# Side-chain replacements in a nanobody directed at an ArpU family regulator

The target is an ArpU family transcriptional regulator from *Weissella ceti*, or possibly one domain of it: MALLPELDKRKTIDNVRYLFEKELPRLENMARVSLGSPTISNMPSSRPDGNGNDQKFTDAIWAKNIITNIKAACEYMPEPYRTMLKLRYFDKLTWQAIEERMYISERVGQKRIEQAFMYFAESFYETDDLRVNK

The starting binder is a nanobody of 115 residues: QVQLQESGGGLVQAGGSLRLSCAASGSITKGSAMTWYRQAPGKQREWVATMVYYYEDEYASSVEGRFTLSRDNAKNTVYLQMNSLKPEDTAVYYCNLRTLSDRYWGQGTQVTVSS

A model of the two together, with the target as the first chain:
Amino acid sequence: MALLPELDKRKTIDNVRYLFEKELPRLENMARVSLGSPTISNMPSSRPDGNGNDQKFTDAIWAKNIITNIKAACEYMPEPYRTMLKLRYFDKLTWQAIEERMYISERVGQKRIEQAFMYFAESFYETDDLRVNK
Amino acid sequence: QVQLQESGGGLVQAGGSLRLSCAASGSITKGSAMTWYRQAPGKQREWVATMVYYYEDEYASSVEGRFTLSRDNAKNTVYLQMNSLKPEDTAVYYCNLRTLSDRYWGQGTQVTVSS
């Protein structure tokens, strides 16, 4: 008897890839932050004055929170997967640079990034459950 | 498909306190933001305060130091503790929940502060 449900790896990986490749850049725009450093930049520069900009301000707060949740989920991942995601998506290194730094081939790197996505999904579920059960 | 229900409004004398509640019908995740807005008669809706998981709560300058957000995750409820109330705090207070997929509004609760 299994204590935990089996995951659909392909669908789970696809959900995590979509988050990092499609949603994270949009979140960065909403938060007006650069994620190339380990810190999230400041909150929007002005508080609302009550004339209709409230949603942009609250969206920026929300987006910064999601980015912080993503970073927090990465911190609970085992190495080398944590470092690989941080280098790629926060330090913005190319895949070639990551492969050279970590001494791995392109093929090994692609397999490792998919495993990193699986670990990420297990860490991120309290924010958004990207895991898909078989 | 989340429903929000505000409560705790009423009539209070200036200098008094009220605690507003916003109860959600479903789980509030770490990816959610809960925001209080208010609208006085004849005025535009005004942002009051926002709660998120990993950031300090944010407050409008007009309420900072007087209002405090808190939550009870077991009840899926966010609270707004309003102290040192002033007549200019009189408004209908609305809660708003931003999730990853959508935004939800409550129907509002009236707060009236008499001088």

Residues are numbered sequentially along each chain, without an antibody numbering scheme. The site combines a largely helical stretch of the target, from Asp54 to Asn69, with a loop carrying Glu126 and Asp128. In the starting complex, the binder's CDR1 and CDR3 meet at target Trp62 and extend to that loop. CDR2 lies along target Ile61 and Asn65, while framework residue Trp47 rests on target Pro48, Asp54 and Phe57. All structures and binding effects described here are computed, and none has been tested experimentally.

## 1. Y54H + R98I + T99G

In the starting design, CDR2 residue Tyr54 lies against target Thr68, Asn69 and Ala72, with a backbone hydrogen bond to Asn65. In CDR3, Arg98 forms a salt bridge with target Asp59 and leans on Trp62, which binder Thr99 only grazes.

Predicted affinity is far lower, and the starting design remains the running best. No reliable pose emerges, so new contacts cannot be assigned. Isoleucine cannot form the salt bridge and glycine may loosen CDR3, but the three effects are inseparable.

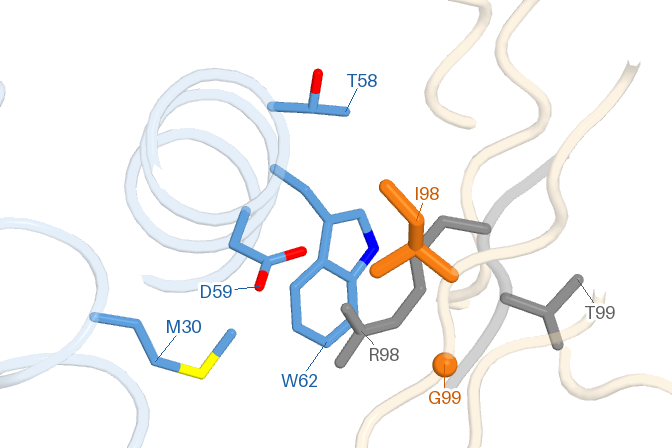
R98I and T99G near target Thr58, Asp59 and Trp62, with old side chains in gray, new ones in orange and target residues in blue. The close-ups each come from a single predicted structure, whose polar contacts are dashed; the text counts only contacts that most of the models share.

## 2. S32A

Binder Ser32, in CDR1, makes only marginal contact with target Trp62 and Asn65. Alanine removes its hydroxyl group.

Computed binding goes up, and Ala32 is carried forward. It brushes the same residues just as lightly, so the contacts do not explain the gain.

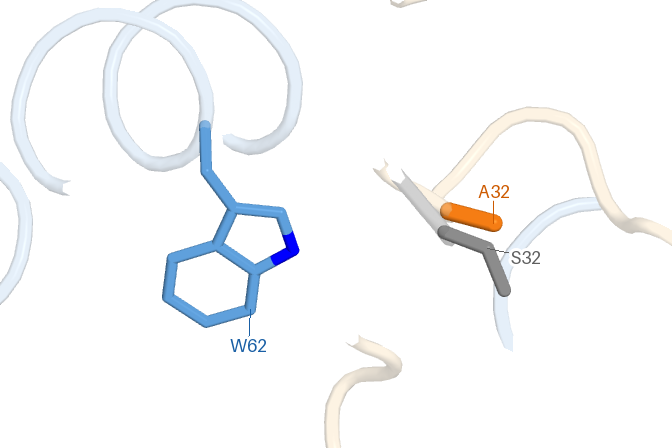
S32A beside target Trp62.

## 3. E58M + S101R

Binder Glu58, in CDR2, rests against target Ile61. Ser101, in CDR3, has no lasting contact with the target.

The pair brings a predicted gain and joins the running best. Met58 keeps the contact with target Ile61, now offering a nonpolar side chain to a nonpolar partner, while Arg101 adds a salt bridge with target Asp128. Either improvement in chemical fit could account for the result.

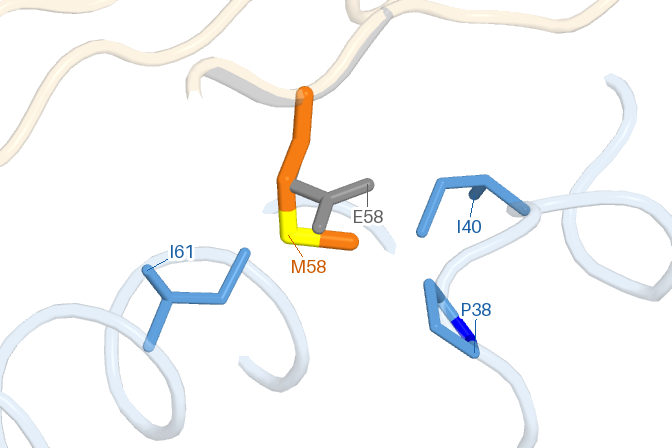
E58M near target Pro38, Ile40 and Ile61, with the old binder superimposed on the new pose.

## 4. R103Q

Binder Arg103, in CDR3, lies against target Gln55 and forms a salt bridge with Asp59. Glutamine is also polar, but shorter and uncharged.

The result is a large predicted loss, and Arg103 stays. Gln103 makes no persistent contact with the target. Because this replacement is made alone, it shows that the position matters, probably because arginine has both the reach and the charge to engage target Asp59.

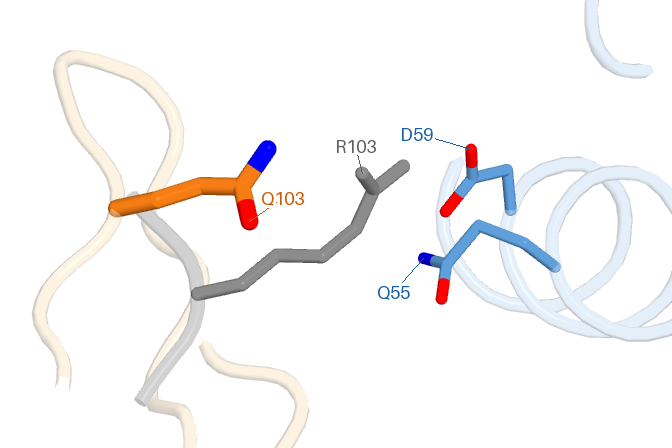
R103Q with target Gln55 and Asp59.

## 5. T35V + Y55M + L100P

Binder Thr35, in CDR1, just reaches target Thr58. Tyr55, in CDR2, lies against target Lys64 and Asn65 and hydrogen-bonds to Thr68. Leu100, in CDR3, sits among target Trp62, Ile66, Phe124 and Asp128.

Computed binding goes down sharply, leaving the running best unchanged. Val35 has no stable contact, Met55 meets target Ile61 instead, and binder Tyr53 loses its backbone hydrogen bond to target Asn65. Pro100 retains target Trp62 and Asp128 but no longer reaches Ile66 or Phe124. Poorer filling of this hydrophobic pocket is a plausible cause, although proline is not tested alone.

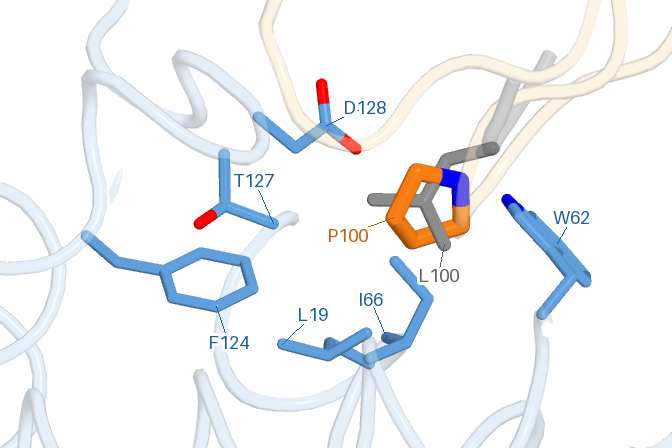
L100P among target Leu19, Trp62, Ile66, Phe124 and Asp128.

## 6. G31T + Y54A + R98M

Binder Gly31, in CDR1, makes a backbone hydrogen bond to target Trp62. Tyr54 contacts target Asn65, Thr68 and Asn69, and Arg98 engages target Asp59 and Trp62.

Predicted affinity is much lower, and the variant is set aside. It yields no dependable pose. As in step 1, position 98 loses its charge, but binder Tyr54 also changes in both steps, and threonine may crowd the space at position 31.

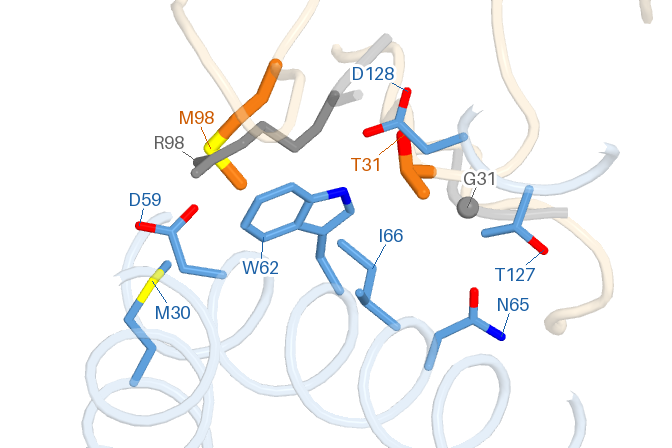
G31T and R98M near target Asp59, Trp62, Asn65 and Thr127.

## 7. K30D + Y55L + D102G

Binder Lys30, in CDR1, forms a salt bridge with target Glu126, and its backbone hydrogen-bonds to Asn65, Asn69 and the Glu126 backbone. Tyr55 touches target Lys64, Asn65 and Thr68. Asp102, in CDR3, has no regular partner on the target.

This combination gives a predicted gain and becomes the running best. Asp30 preserves the backbone bonds, although it places a negative charge near target Glu126. Leu55 contacts only target Lys64, and Gly102 remains unengaged. Elsewhere, binder Trp47 gains contact with target Pro48, binder Met58 with target Met43, and binder Tyr59 forms a backbone hydrogen bond to target Arg47.

These additions may outweigh the lost salt bridge, and removing Asp102 may ease repulsion from an acidic site. No single replacement can be credited.

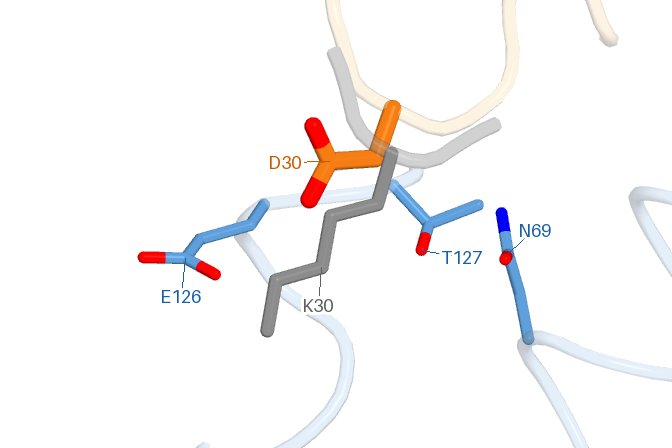
K30D with target Asn69, Glu126 and Thr127.

## 8. L100F

Binder Leu100 occupies the pocket lined by target Trp62, Ile66, Phe124 and Asp128. Phenylalanine supplies a larger, flat hydrophobic group.

Computed binding goes down, so leucine is retained. Phe100 touches target Thr127 in place of Phe124, and the pose shifts. Binder Tyr37 meets target Asp54, but the contacts gained in step 7 with target Met43, Arg47 and Pro48 disappear. The ring probably fits only by displacing the binder, at a cost to distant parts of the interface.

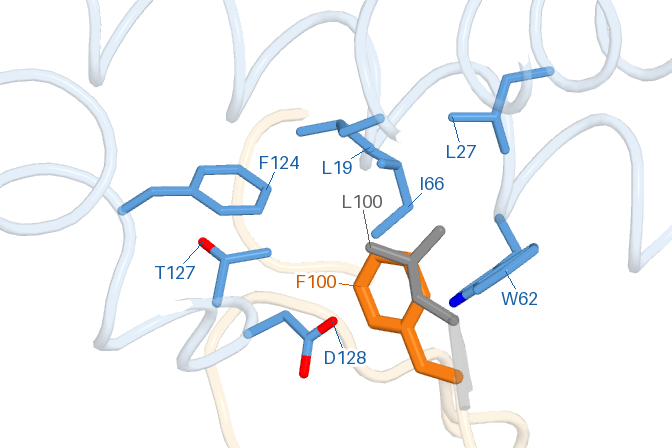
L100F among target Leu19, Leu27, Trp62, Ile66, Phe124, Thr127 and Asp128.

## 9. M34V + Y54N + L55M

Binder Met34, in CDR1, makes no sustained contact with the target. Tyr54 lies against target Thr68, Asn69 and Ala72 and bonds through its backbone to Asn65, while Leu55 touches target Lys64.

Predicted affinity is higher, and all three replacements are kept. Neither Val34 nor Asn54 holds a steady contact, but Met55 packs against target Met43, Ile61 and Asn65. Binder Trp47 and Thr50 lose contact with target Thr58 and Ile61, respectively.

Flexible methionine may suit this partly hydrophobic surface, though it also appeared in the predicted loss of step 5, with different companions. Binder Tyr54 proves dispensable here, which casts more suspicion on the other replacements in steps 1 and 6.

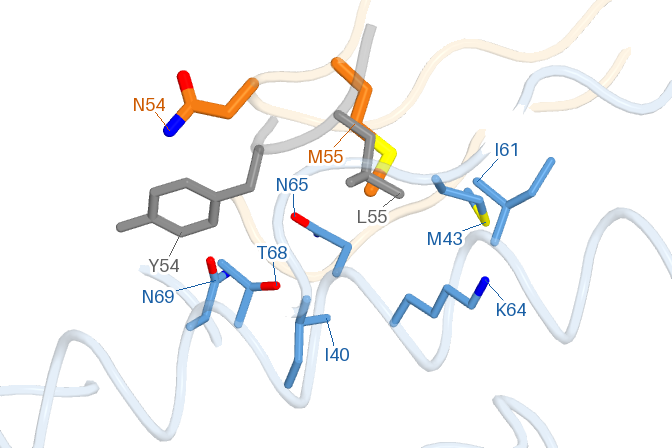
L55M and Y54N near target Met43, Ile61, Lys64, Asn65, Thr68 and Asn69.

## 10. D30H + T99M

Binder Asp30 makes backbone bonds to target Asn65, Asn69 and Glu126, with its carboxylate close to that of Glu126. Thr99 skims target Trp62.

A predicted loss follows, and neither replacement is adopted. His30 keeps the backbone bonds and removes the like-charge pairing, Met99 still only skims target Trp62, and binder Asn54 gains hydrogen bonds to target Asn65 and Asn69. These apparently favorable contacts leave the loss unexplained.

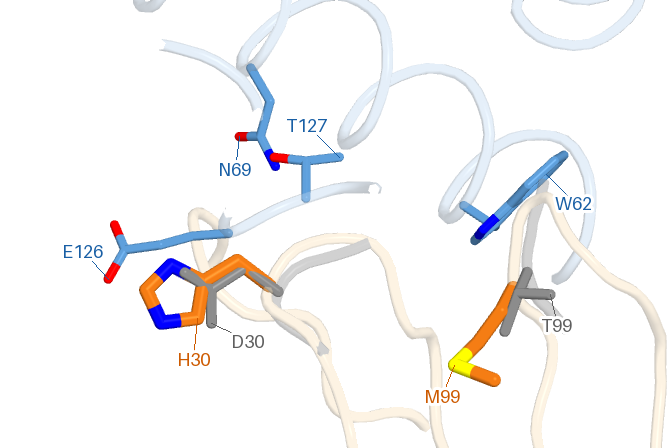
D30H and T99M near target Trp62, Asn69, Glu126 and Thr127.

## 11. G31Y

Binder Gly31 has no side chain and hydrogen-bonds to target Trp62 through its backbone. Tyrosine introduces a bulky aromatic ring.

Computed binding goes down steeply, and glycine stays. Tyr31 has no stable contact with the target, and its neighbors lose hydrogen bonds too: binder Thr29 to the target Thr127 backbone, and binder Asp30 to target Asn65 and Asn69. New contacts with target Met43, Asp54 and Gln55 do not compensate. CDR1 probably needs glycine's small size or backbone freedom to sit closely against the target.

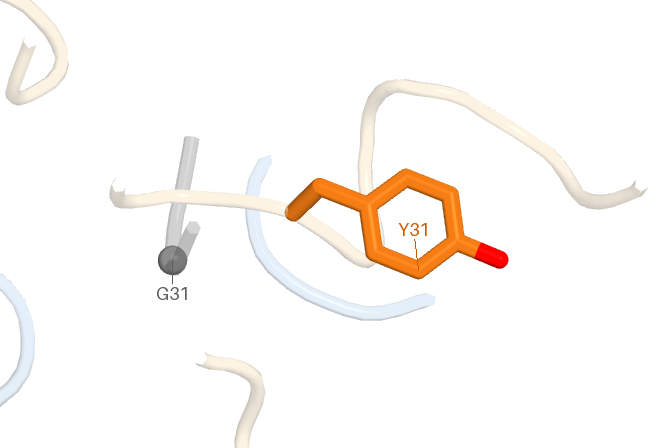
G31Y with the old binder superimposed on the new pose, and no target residue near enough to be drawn.

## 12. D30W + T99S + R103P

Binder Asp30 links to target Asn65, Asn69 and Glu126, Thr99 lightly touches target Trp62, and Arg103 engages target Gln55 and Asp59.

Predicted affinity is far lower, so the running best stands. Trp30 stays with target Glu126 but loses the bonds to the asparagines, Ser99 changes little, and Pro103 has no lasting contact. Binder Gly31 gains a backbone bond to target Thr127, while binder Val52 and Leu100 part from target Ile61 and Ile66. Given step 4, removing Arg103 is a likely contributor, and the disturbance of CDR1 may add to it.

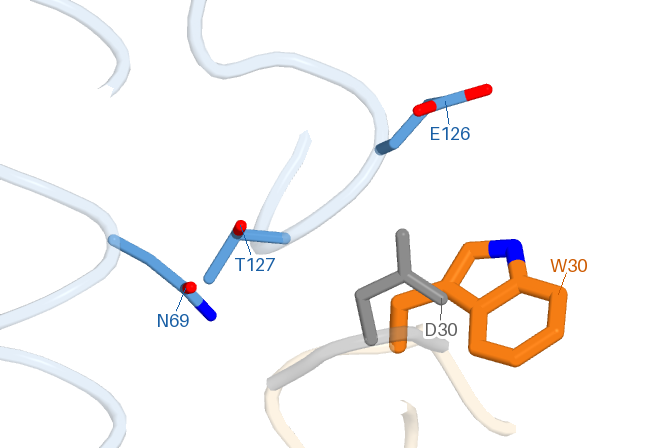
D30W with target Asn69, Glu126 and Thr127.

## 13. G31S + V52M + R98K

Binder Gly31 bonds to target Trp62, and Val52, in CDR2, lies against target Ile61 and Asn65. Arg98 pairs with target Asp59 and both packs against and backbone-bonds to Trp62.

The predicted loss is large, and the variant is dropped. Ser31 keeps its bond and adds others to target Thr127, while Met52 trades target Asn65 for Trp62. Lys98 retains only the packing against target Trp62. Binder Tyr53 gains a backbone bond to target Asn65, but binder Asp30 loses its bonds to Asn65 and Asn69, and binder Trp47 leaves target Phe57.

Positive charge alone does not preserve the salt bridge here, perhaps because it depends on arginine's geometry. Even serine may also unseat CDR1, but neither effect is isolated.

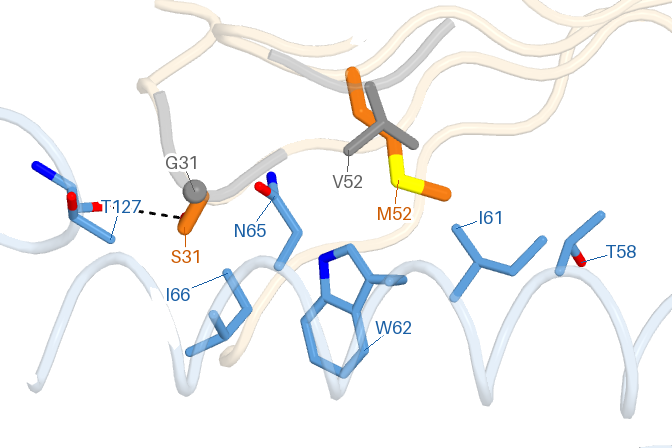
G31S and V52M near target Ile61, Trp62, Asn65 and Thr127.

## 14. T29V + T99S + L100I

Binder Thr29, in CDR1, hydrogen-bonds to the backbone of target Thr127, and Thr99 lies at the edge of target Trp62. Leu100 now contacts target Leu19 as well as Trp62, Ile66, Phe124 and Asp128.

Although the replacements are conservative, computed binding goes down greatly and none is kept. Val29 touches target Thr127 but lacks a hydroxyl to bond with it, Ser99 remains marginal, and Ile100 loses target Leu19 and Trp62. Binder Gly31 gains a backbone bond to target Thr127, whereas binder Asp30 and Val52 separate from target Asn69 and Ile61. Isoleucine branches nearer the backbone and may fill the pocket poorly, though the missing hydroxyl could matter as much.

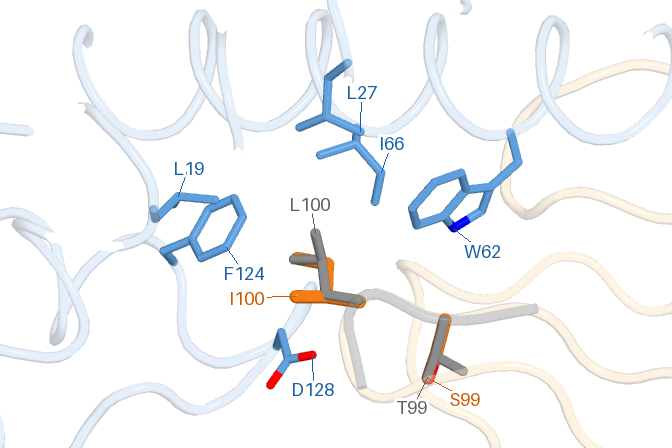
L100I and T99S near target Leu19, Trp62, Ile66, Phe124 and Asp128.

## 15. D30N + L100N

Binder Asp30 sits beside target Glu126 and makes backbone bonds to it and to Asn65 and Asn69. Leu100 fills the pocket between target Leu19, Trp62, Ile66, Phe124 and Asp128.

Predicted affinity is lower, and the running best is retained. Asn30 keeps the backbone bonds and adds a hydrogen bond to target Glu126. Asn100 hydrogen-bonds to target Asp128 but gives up the hydrophobic packing. Binder Trp47 loses target Asp54 and binder Arg98 its backbone bond to target Trp62, although binder Tyr37, Thr50 and Asn54 gain contacts. A polar group in the largely nonpolar pocket is the likelier cause, but the pair is not separated.

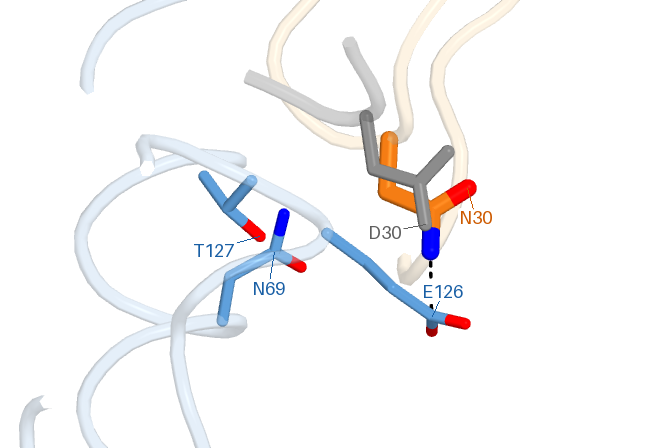
D30N with target Asn69, Glu126 and Thr127.

## The final design and the requirements of the site

The best design overall is that of step 9: QVQLQESGGGLVQAGGSLRLSCAASGSITDGAAVTWYRQAPGKQREWVATMVYNMEDMYASSVEGRFTLSRDNAKNTVYLQMNSLKPEDTAVYYCNLRTLRGRYWGQGTQVTVSS

It carries K30D + S32A + M34V + Y54N + Y55M + E58M + S101R + D102G. Its predicted affinity is far higher than that of the starting design, and its interface is modeled with confidence.

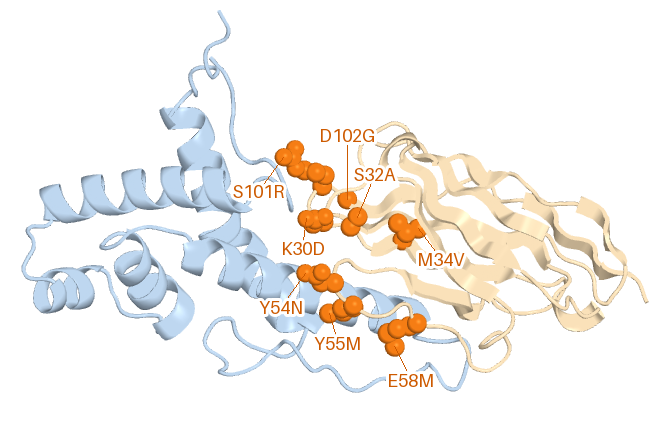
The final complex, with the target in pale blue, the binder in pale orange and side chains that differ from the start as orange spheres.

The predictions favor arginines in CDR3 facing the target's acidic residues: binder Arg98 and Arg103 at Asp59, and Arg101 at Asp128. The evidence is most direct for Arg103, since the others change only in combinations. At binder position 100, the modeled pocket around target Trp62, Ile66 and Phe124 prefers leucine to every alternative tried, whether aromatic, cyclic, differently branched or polar.

In CDR1, the predictions favor glycine at position 31, alanine over serine at 32 and, less certainly, a hydroxyl at 29. Position 30 appears to contribute chiefly through backbone bonds to target Asn65, Asn69 and Glu126, and does not require a positive charge. Around target Ile61, the favored designs present nonpolar Val52, Met55 and Met58, with no need for an aromatic ring at binder position 54. Framework residues complete the modeled interface, with binder Trp47 on target Pro48, Asp54 and Phe57, binder Tyr37 bonded to target Thr58, and binder Glu64 paired with target Arg47, although none of these is varied.

The changes that the predictions most discourage are removing the arginines that face target Asp59, adding bulk at binder position 31 and reshaping binder Leu100.